Researcher: The target is the TIR domain-containing protein annotated as CD-NTase-associated protein 12/Pycsar effector protein, from an unclassified member of candidate division Zixibacteria.

Target sequence: MAKVFIIHSKGHFDKAMKLAAELEAQGHTVYVPLRDTDQTGTIDQICESNKKAMMGCDEVRVIWDGTSHGVIFDVGMAFALGKKIKTEYVNEKSIKDLIKGLGSN

Starting nanobody, numbered sequentially along the chain: QVQLQESGGGLVQAGGSLRLSCAGSGRTLSDFIVAWFRQAPGKEREFVSSINADGDFIVYRDSVKGRFTIARDNAANAVYLQMNSLKPEDTAVYYCAAVSEDDDDIYWGQGTQVTVSS

The predicted pose of the binder on its target:
Amino acid sequence: MAKVFIIHSKGHFDKAMKLAAELEAQGHTVYVPLRDTDQTGTIDQICESNKKAMMGCDEVRVIWDGTSHGVIFDVGMAFALGKKIKTEYVNEKSIKDLIKGLGSN
Amino acid sequence: QVQLQESGGGLVQAGGSLRLSCAGSGRTLSDFIVAWFRQAPGKEREFVSSINADGDFIVYRDSVKGRFTIARDNAANAVYLQMNSLKPEDTAVYYCAAVSEDDDDIYWGQGTQVTVSS
């Protein structure tokens, strides 16, 4: 049983929820930012809530679309927090790898 | 860019039913993930339900499973939330949200009040 944080863009919310359902079926606890963070706060408040949730997680899963600035920001945060990061690529645009040094594998 | 307008809210007795509508204009909702959120006074806005663009993946908050049903009607350019067996704790302003796969934006409606009396 692990606590998993899913980094996703708004446009890939459905893919994030599908991954969450798979992980929850395996007995994991999953945090999905668009679902679980109050979206009415300031950008700083949203980022702080996401940071607190990520700090409490054992690993991070990234749904990478190749371009989203919010995903890149959150990956940087996960790297800085020393989290295990696993990236899920969405399409051919996603073949642009996140920096190889960001994940421990 | 899409504009969203919720309707169908009102006052209802506990155990009753309401059907909320989210009408889209400017763009077709068929291109969007559509979700319902709600916000009670003094509380954070919370997720209620979502339906993906294709209509084949639906999610509900645990506390509403079996009572609420989300459906889309692309011909009407609308998404509906059927709310049955309403409880006082369902009292909130309900917001429709549209999320595009192509841009990193979320579009909100203005909200519709649902009040469930005991």

Modeller: None of these binders has been made or tested, so every structure and binding effect is a prediction.

Researcher: In the binder's CDR2, F57 rests against M17 and K18 on a target helix. What does F57L do?

Modeller: It is predicted to bind worse than the starting design, which remains the current lead. L57 loses both contacts and meets target D14 instead. Leucine is still hydrophobic, but it probably cannot cover methionine and the lysine's carbon chain as a broad ring does.

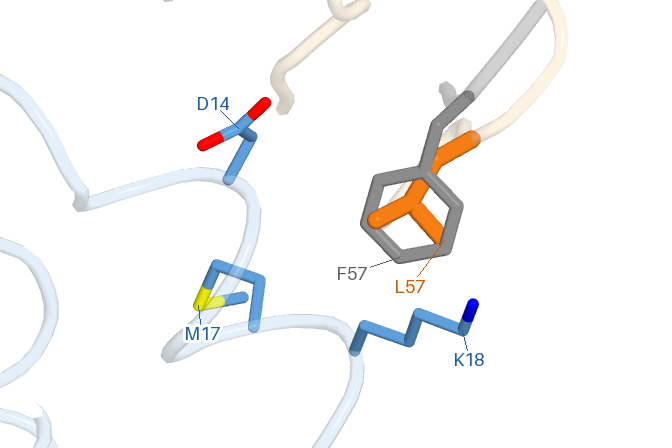
F57L with target D14, M17 and K18, showing the old side chain in gray, the new one in orange and target residues in blue. The close-ups each come from a single predicted structure, whose polar contacts are dashed; the description keeps to bonds found in a majority of the models.

Researcher: S100, in CDR3, only grazes G11 in a target loop. How does S100N fare?

Modeller: That candidate ranks higher and becomes the current lead. N100 makes the same faint contact with G11, so the contacts do not explain the gain.

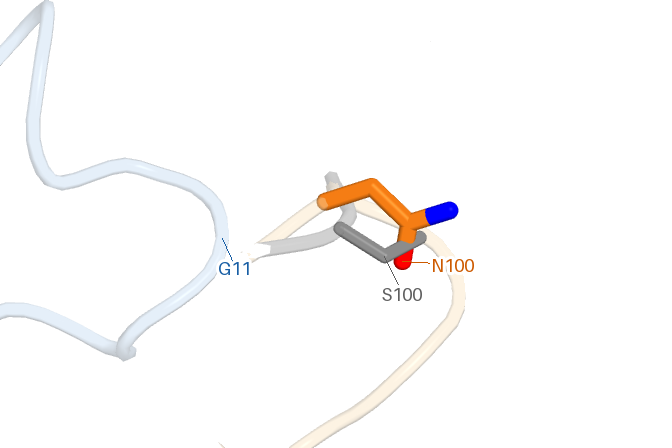
S100N beside target G11.

Researcher: Next door, binder V99 lies against target K10. What about V99D?

Modeller: The edit is expected to hurt, and valine stays. D99 leaves K10, hydrogen-bonds to the backbone of target G11, H12 and F13, and presses against G11 and F13. Elsewhere, binder F37 gains target R35 and binder F57 gains target A21, while binder F47 and E101 lose target F13 and H12, respectively. The new bonds may not repay the cost of stripping water from a carboxylate and giving up a hydrophobic contact.

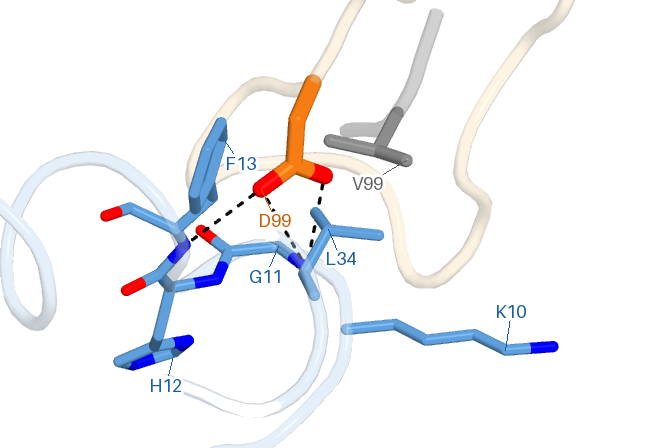
V99D with target K10, G11, H12, F13 and L34.

Researcher: Binder N100 just brushes target G11. What happens with N100D?

Modeller: It is predicted to weaken binding, so N100 is kept. D100 still only brushes G11, and binder D104 gains a hydrogen bond to the backbone of target K10. Those contacts do not account for the loss, though another negative charge may be unwelcome in an already acidic CDR3.

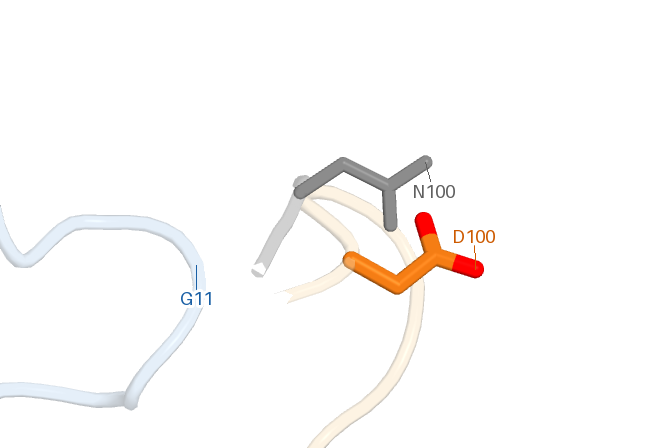
N100D beside target G11.

Researcher: Back at binder F57, which covers target M17 and K18, how does F57R compare?

Modeller: It ranks far lower, and the current lead stands. The candidate has no reliable predicted placement on the target, so its contacts are unknown. Plausibly, losing the ring and bringing a positive charge toward K18 both count against it.

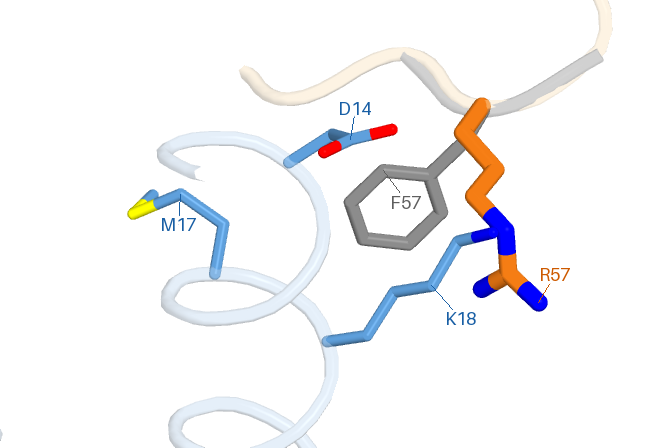
F57R laid onto the earlier design's pose, with target D14, M17 and K18.

Researcher: Consider T28S+D31T+D54E+I106L. Binder T28 and D31 in CDR1 and D54 in CDR2 have no consistent target contact, while I106 in CDR3 leans on target K10.

Modeller: Together they are predicted to bind better, and all four pass into the current lead. S28 and T31 still make no lasting contact, and L106 keeps K10. E54 comes near target D14, a like-charge pairing that would normally be unfavorable. Nothing here clearly explains the gain, and no single edit can take the credit.

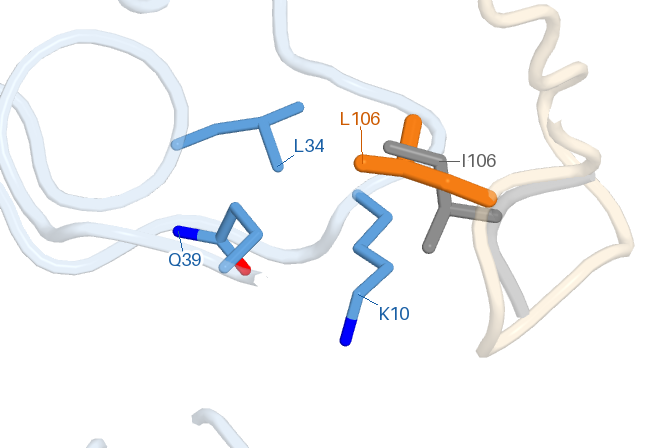
I106L with target K10, L34 and Q39.

Researcher: What about I33Y+N52R+F57Q+V99Y? In CDR1, I33 contacts target F13 and D14, and in CDR2, N52 skims target D14 and K18. F57 and V99 sit against target M17/K18 and K10, respectively.

Modeller: This combination ranks far lower and is dropped. No dependable binding arrangement emerges. Two bulky tyrosines might crowd the target surface just as the F57 ring is removed, but the four effects cannot be separated.

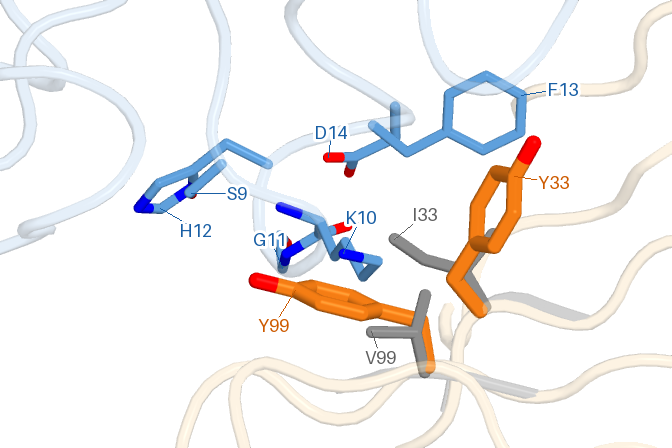
I33Y and V99Y laid onto the earlier design's pose, with target S9, K10, G11, H12, F13 and D14.

Researcher: Binder V59, in CDR2, touches target M17. What does V59I give?

Modeller: It is predicted to bind far worse, so valine is retained. I59 still touches M17, and the contacts alone offer no explanation. The space may be too tight for one more carbon.

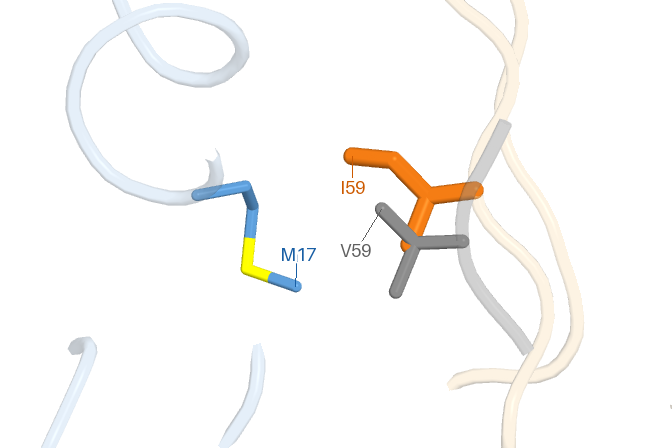
V59I against target M17.

Researcher: Take F57I+D103I+D105L+L106I. F57 covers target M17 and K18. In CDR3, D103 and D105 lightly touch target G11 and K10, respectively, and L106 rests on K10.

Modeller: The set is expected to hurt greatly, and none of it is carried forward. I57 trades M17 and K18 for target D14, while I103 and L105 only graze K10. I106 keeps K10 and adds target L34 and Q39. Losing the ring is a plausible cause, given the earlier edits at 57, but removing two acids near a lysine could also matter.

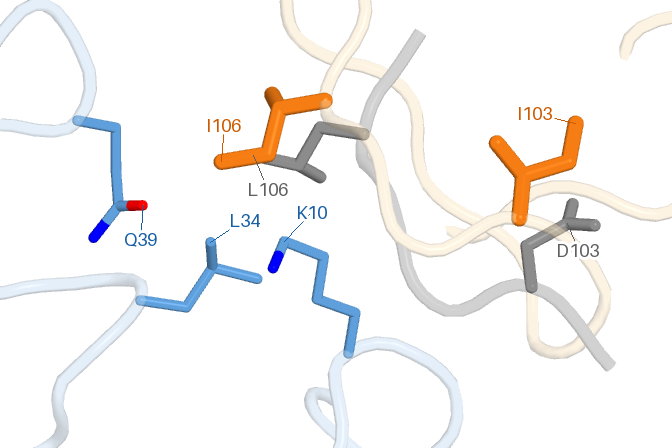
L106I and D103I with target K10, L34 and Q39.

Researcher: And F57E, replacing the ring that lies across target M17 and K18 with an acid?

Modeller: That candidate ranks far below the current lead, which keeps F57. E57 forms a salt bridge with K18 but loses M17. An ion pair competes with water and is probably a poor substitute for hydrophobic coverage of this helix.

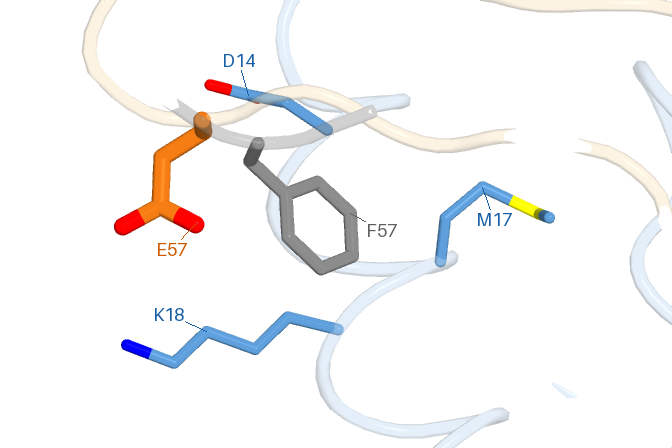
F57E with target D14, M17 and K18.

Researcher: In CDR3, E101 makes glancing contact with target G11 and H12. How does E101V do?

Modeller: Predicted binding is about the same, and the current lead keeps E101. V101 just brushes G11. With so little contact either way, this position seems to contribute little in this design.

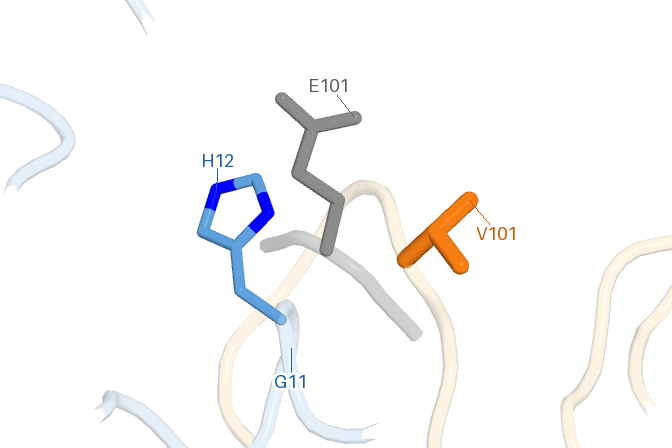
E101V with target G11 and H12.

Researcher: F57 still lies on target M17 and K18, but the current lead now carries five edits. What does F57L do in this setting?

Modeller: Again it is predicted to weaken binding, and is not adopted. L57 holds on to K18 this time and touches target D14, but misses M17. Both leucine candidates lose that methionine, which suggests it is an important partner for the ring.

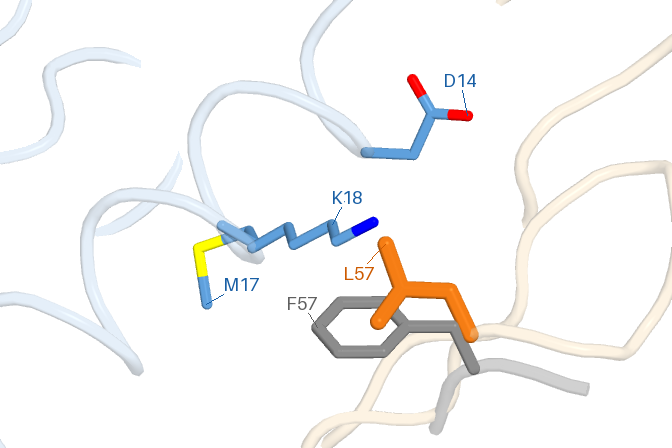
F57L with target D14, M17 and K18.

Researcher: Binder I33 sits against F13 and D14 on the target helix. What comes of I33T?

Modeller: The edit is expected to help, and it joins the current lead. T33 keeps F13 and releases D14. Binder F57 also gains target A21, and binder V99 gains target F13. Threonine keeps isoleucine's branched shape but is smaller and more polar, so it may suit the nearby acid and let its neighbors settle closer.

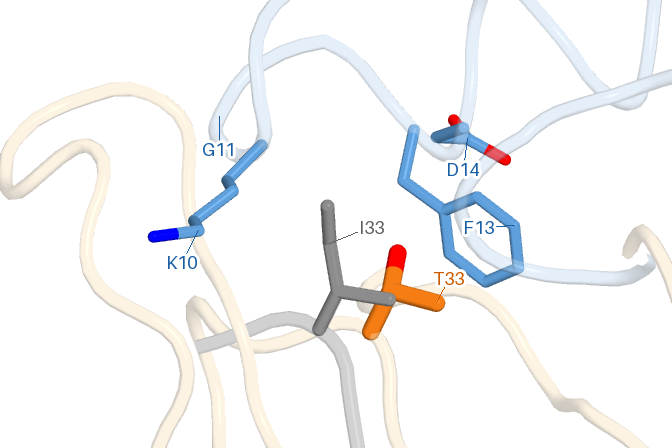
I33T with target K10, G11, F13 and D14.

Researcher: Binder N52 is only just in reach of target D14 and K18. How does N52E compare?

Modeller: It ranks lower, so asparagine stays. E52 makes a salt bridge with K18 but also sits near the negative D14, while binder E54 is no longer close to D14. Repulsion and the cost of shedding water may outweigh the new bridge.

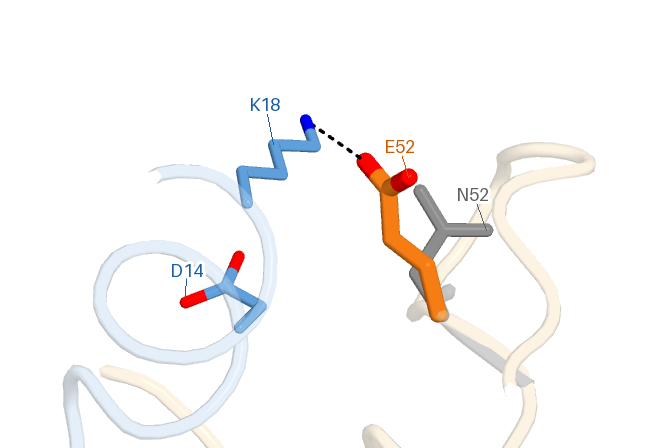
N52E with target D14 and K18.

Researcher: What about V59L, where the binder's valine meets target M17?

Modeller: Binding is predicted to be far worse, and V59 remains. L59 keeps the M17 contact, as isoleucine did. Two differently branched, larger side chains both fare badly, which points toward a size limit, although the contacts do not show one.

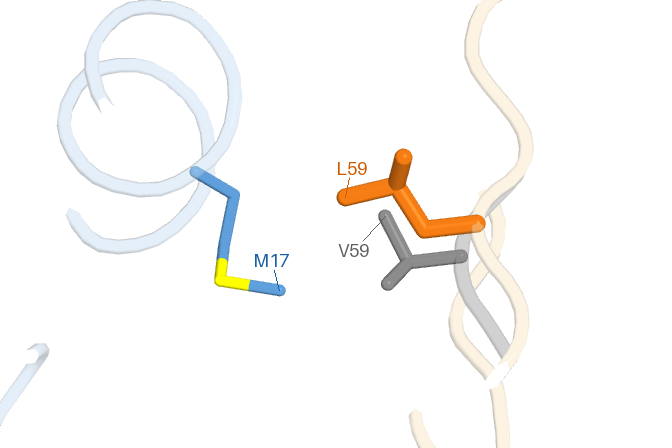
V59L against target M17.

Researcher: Binder N52 still skims target D14 and K18. What does N52H do?

Modeller: It is predicted to bind worse and is set aside. H52 makes fuller contact, against target D14 and M17, yet this brings no benefit. Glutamate and histidine are both larger than asparagine and both engage the helix more, so this spot may prefer a compact side chain.

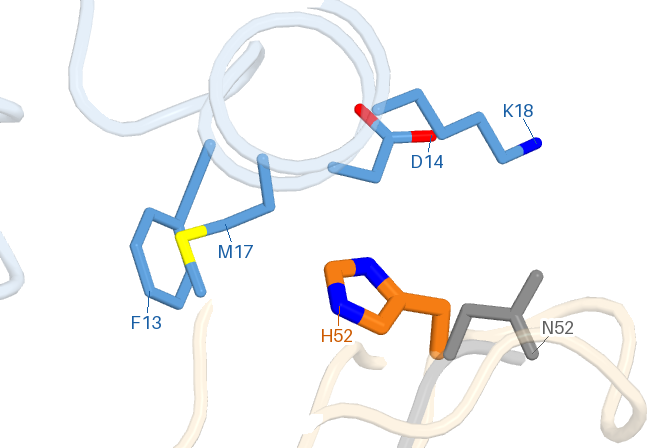
N52H with target F13, D14, M17 and K18.

Researcher: Which design comes out best overall?

Modeller: The current lead, carrying T28S+D31T+I33T+D54E+S100N+I106L. It ranks far higher than the start, and its interface is predicted with confidence.

Final sequence: QVQLQESGGGLVQAGGSLRLSCAGSGRSLSTFTVAWFRQAPGKEREFVSSINAEGDFIVYRDSVKGRFTIARDNAANAVYLQMNSLKPEDTAVYYCAAVNEDDDDLYWGQGTQVTVSS

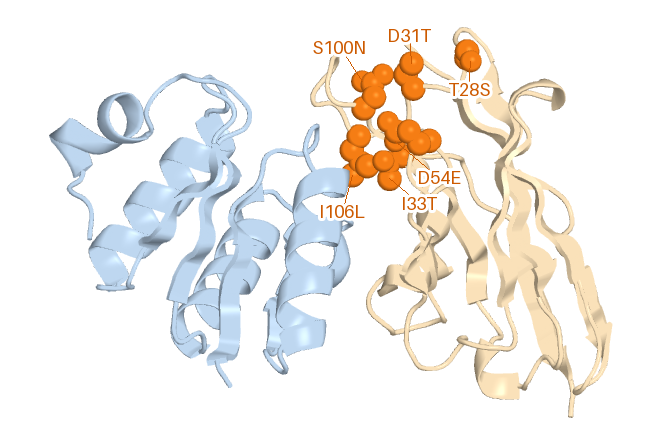
The whole final complex, with the target in pale blue, the binder in pale orange and side chains that differ from the start as orange spheres.

Researcher: What does this target want from a binder?

Modeller: The predictions favor closely fitted hydrophobic coverage of the target helix bearing F13, M17, K18 and A21. Binder F57 spans the last three, and its aromatic ring outranks every replacement tried. Binder 59 favors a small valine against M17, and 33 favors threonine over isoleucine against F13.

At the target's K10 loop, the favored design uses hydrophobic V99 against K10 and F13, L106 against K10 and L34, and D104 to hydrogen-bond with the K10 and G11 backbone. Neutral asparagine is preferred at binder 52 and 100. Binder E101 ends up touching target H12 and forming a salt bridge with K15, though valine did about as well earlier.

The framework contributes too, although no edit probes it. Binder F47 meets target M17 and R35, R45 touches target T40 and makes a backbone hydrogen bond with D38, and W108 rests on target Q39. Binder E44 and E54 remain near the like charges of target D38 and D14, respectively.

The predictions argue against replacing the ring at binder 57, enlarging 52 or 59, and putting an acid at 52, 57, 99 or 100. Here, an added salt bridge or hydrogen bond repeatedly comes with weaker predicted binding, so preserving the hydrophobic fit looks like the better guide.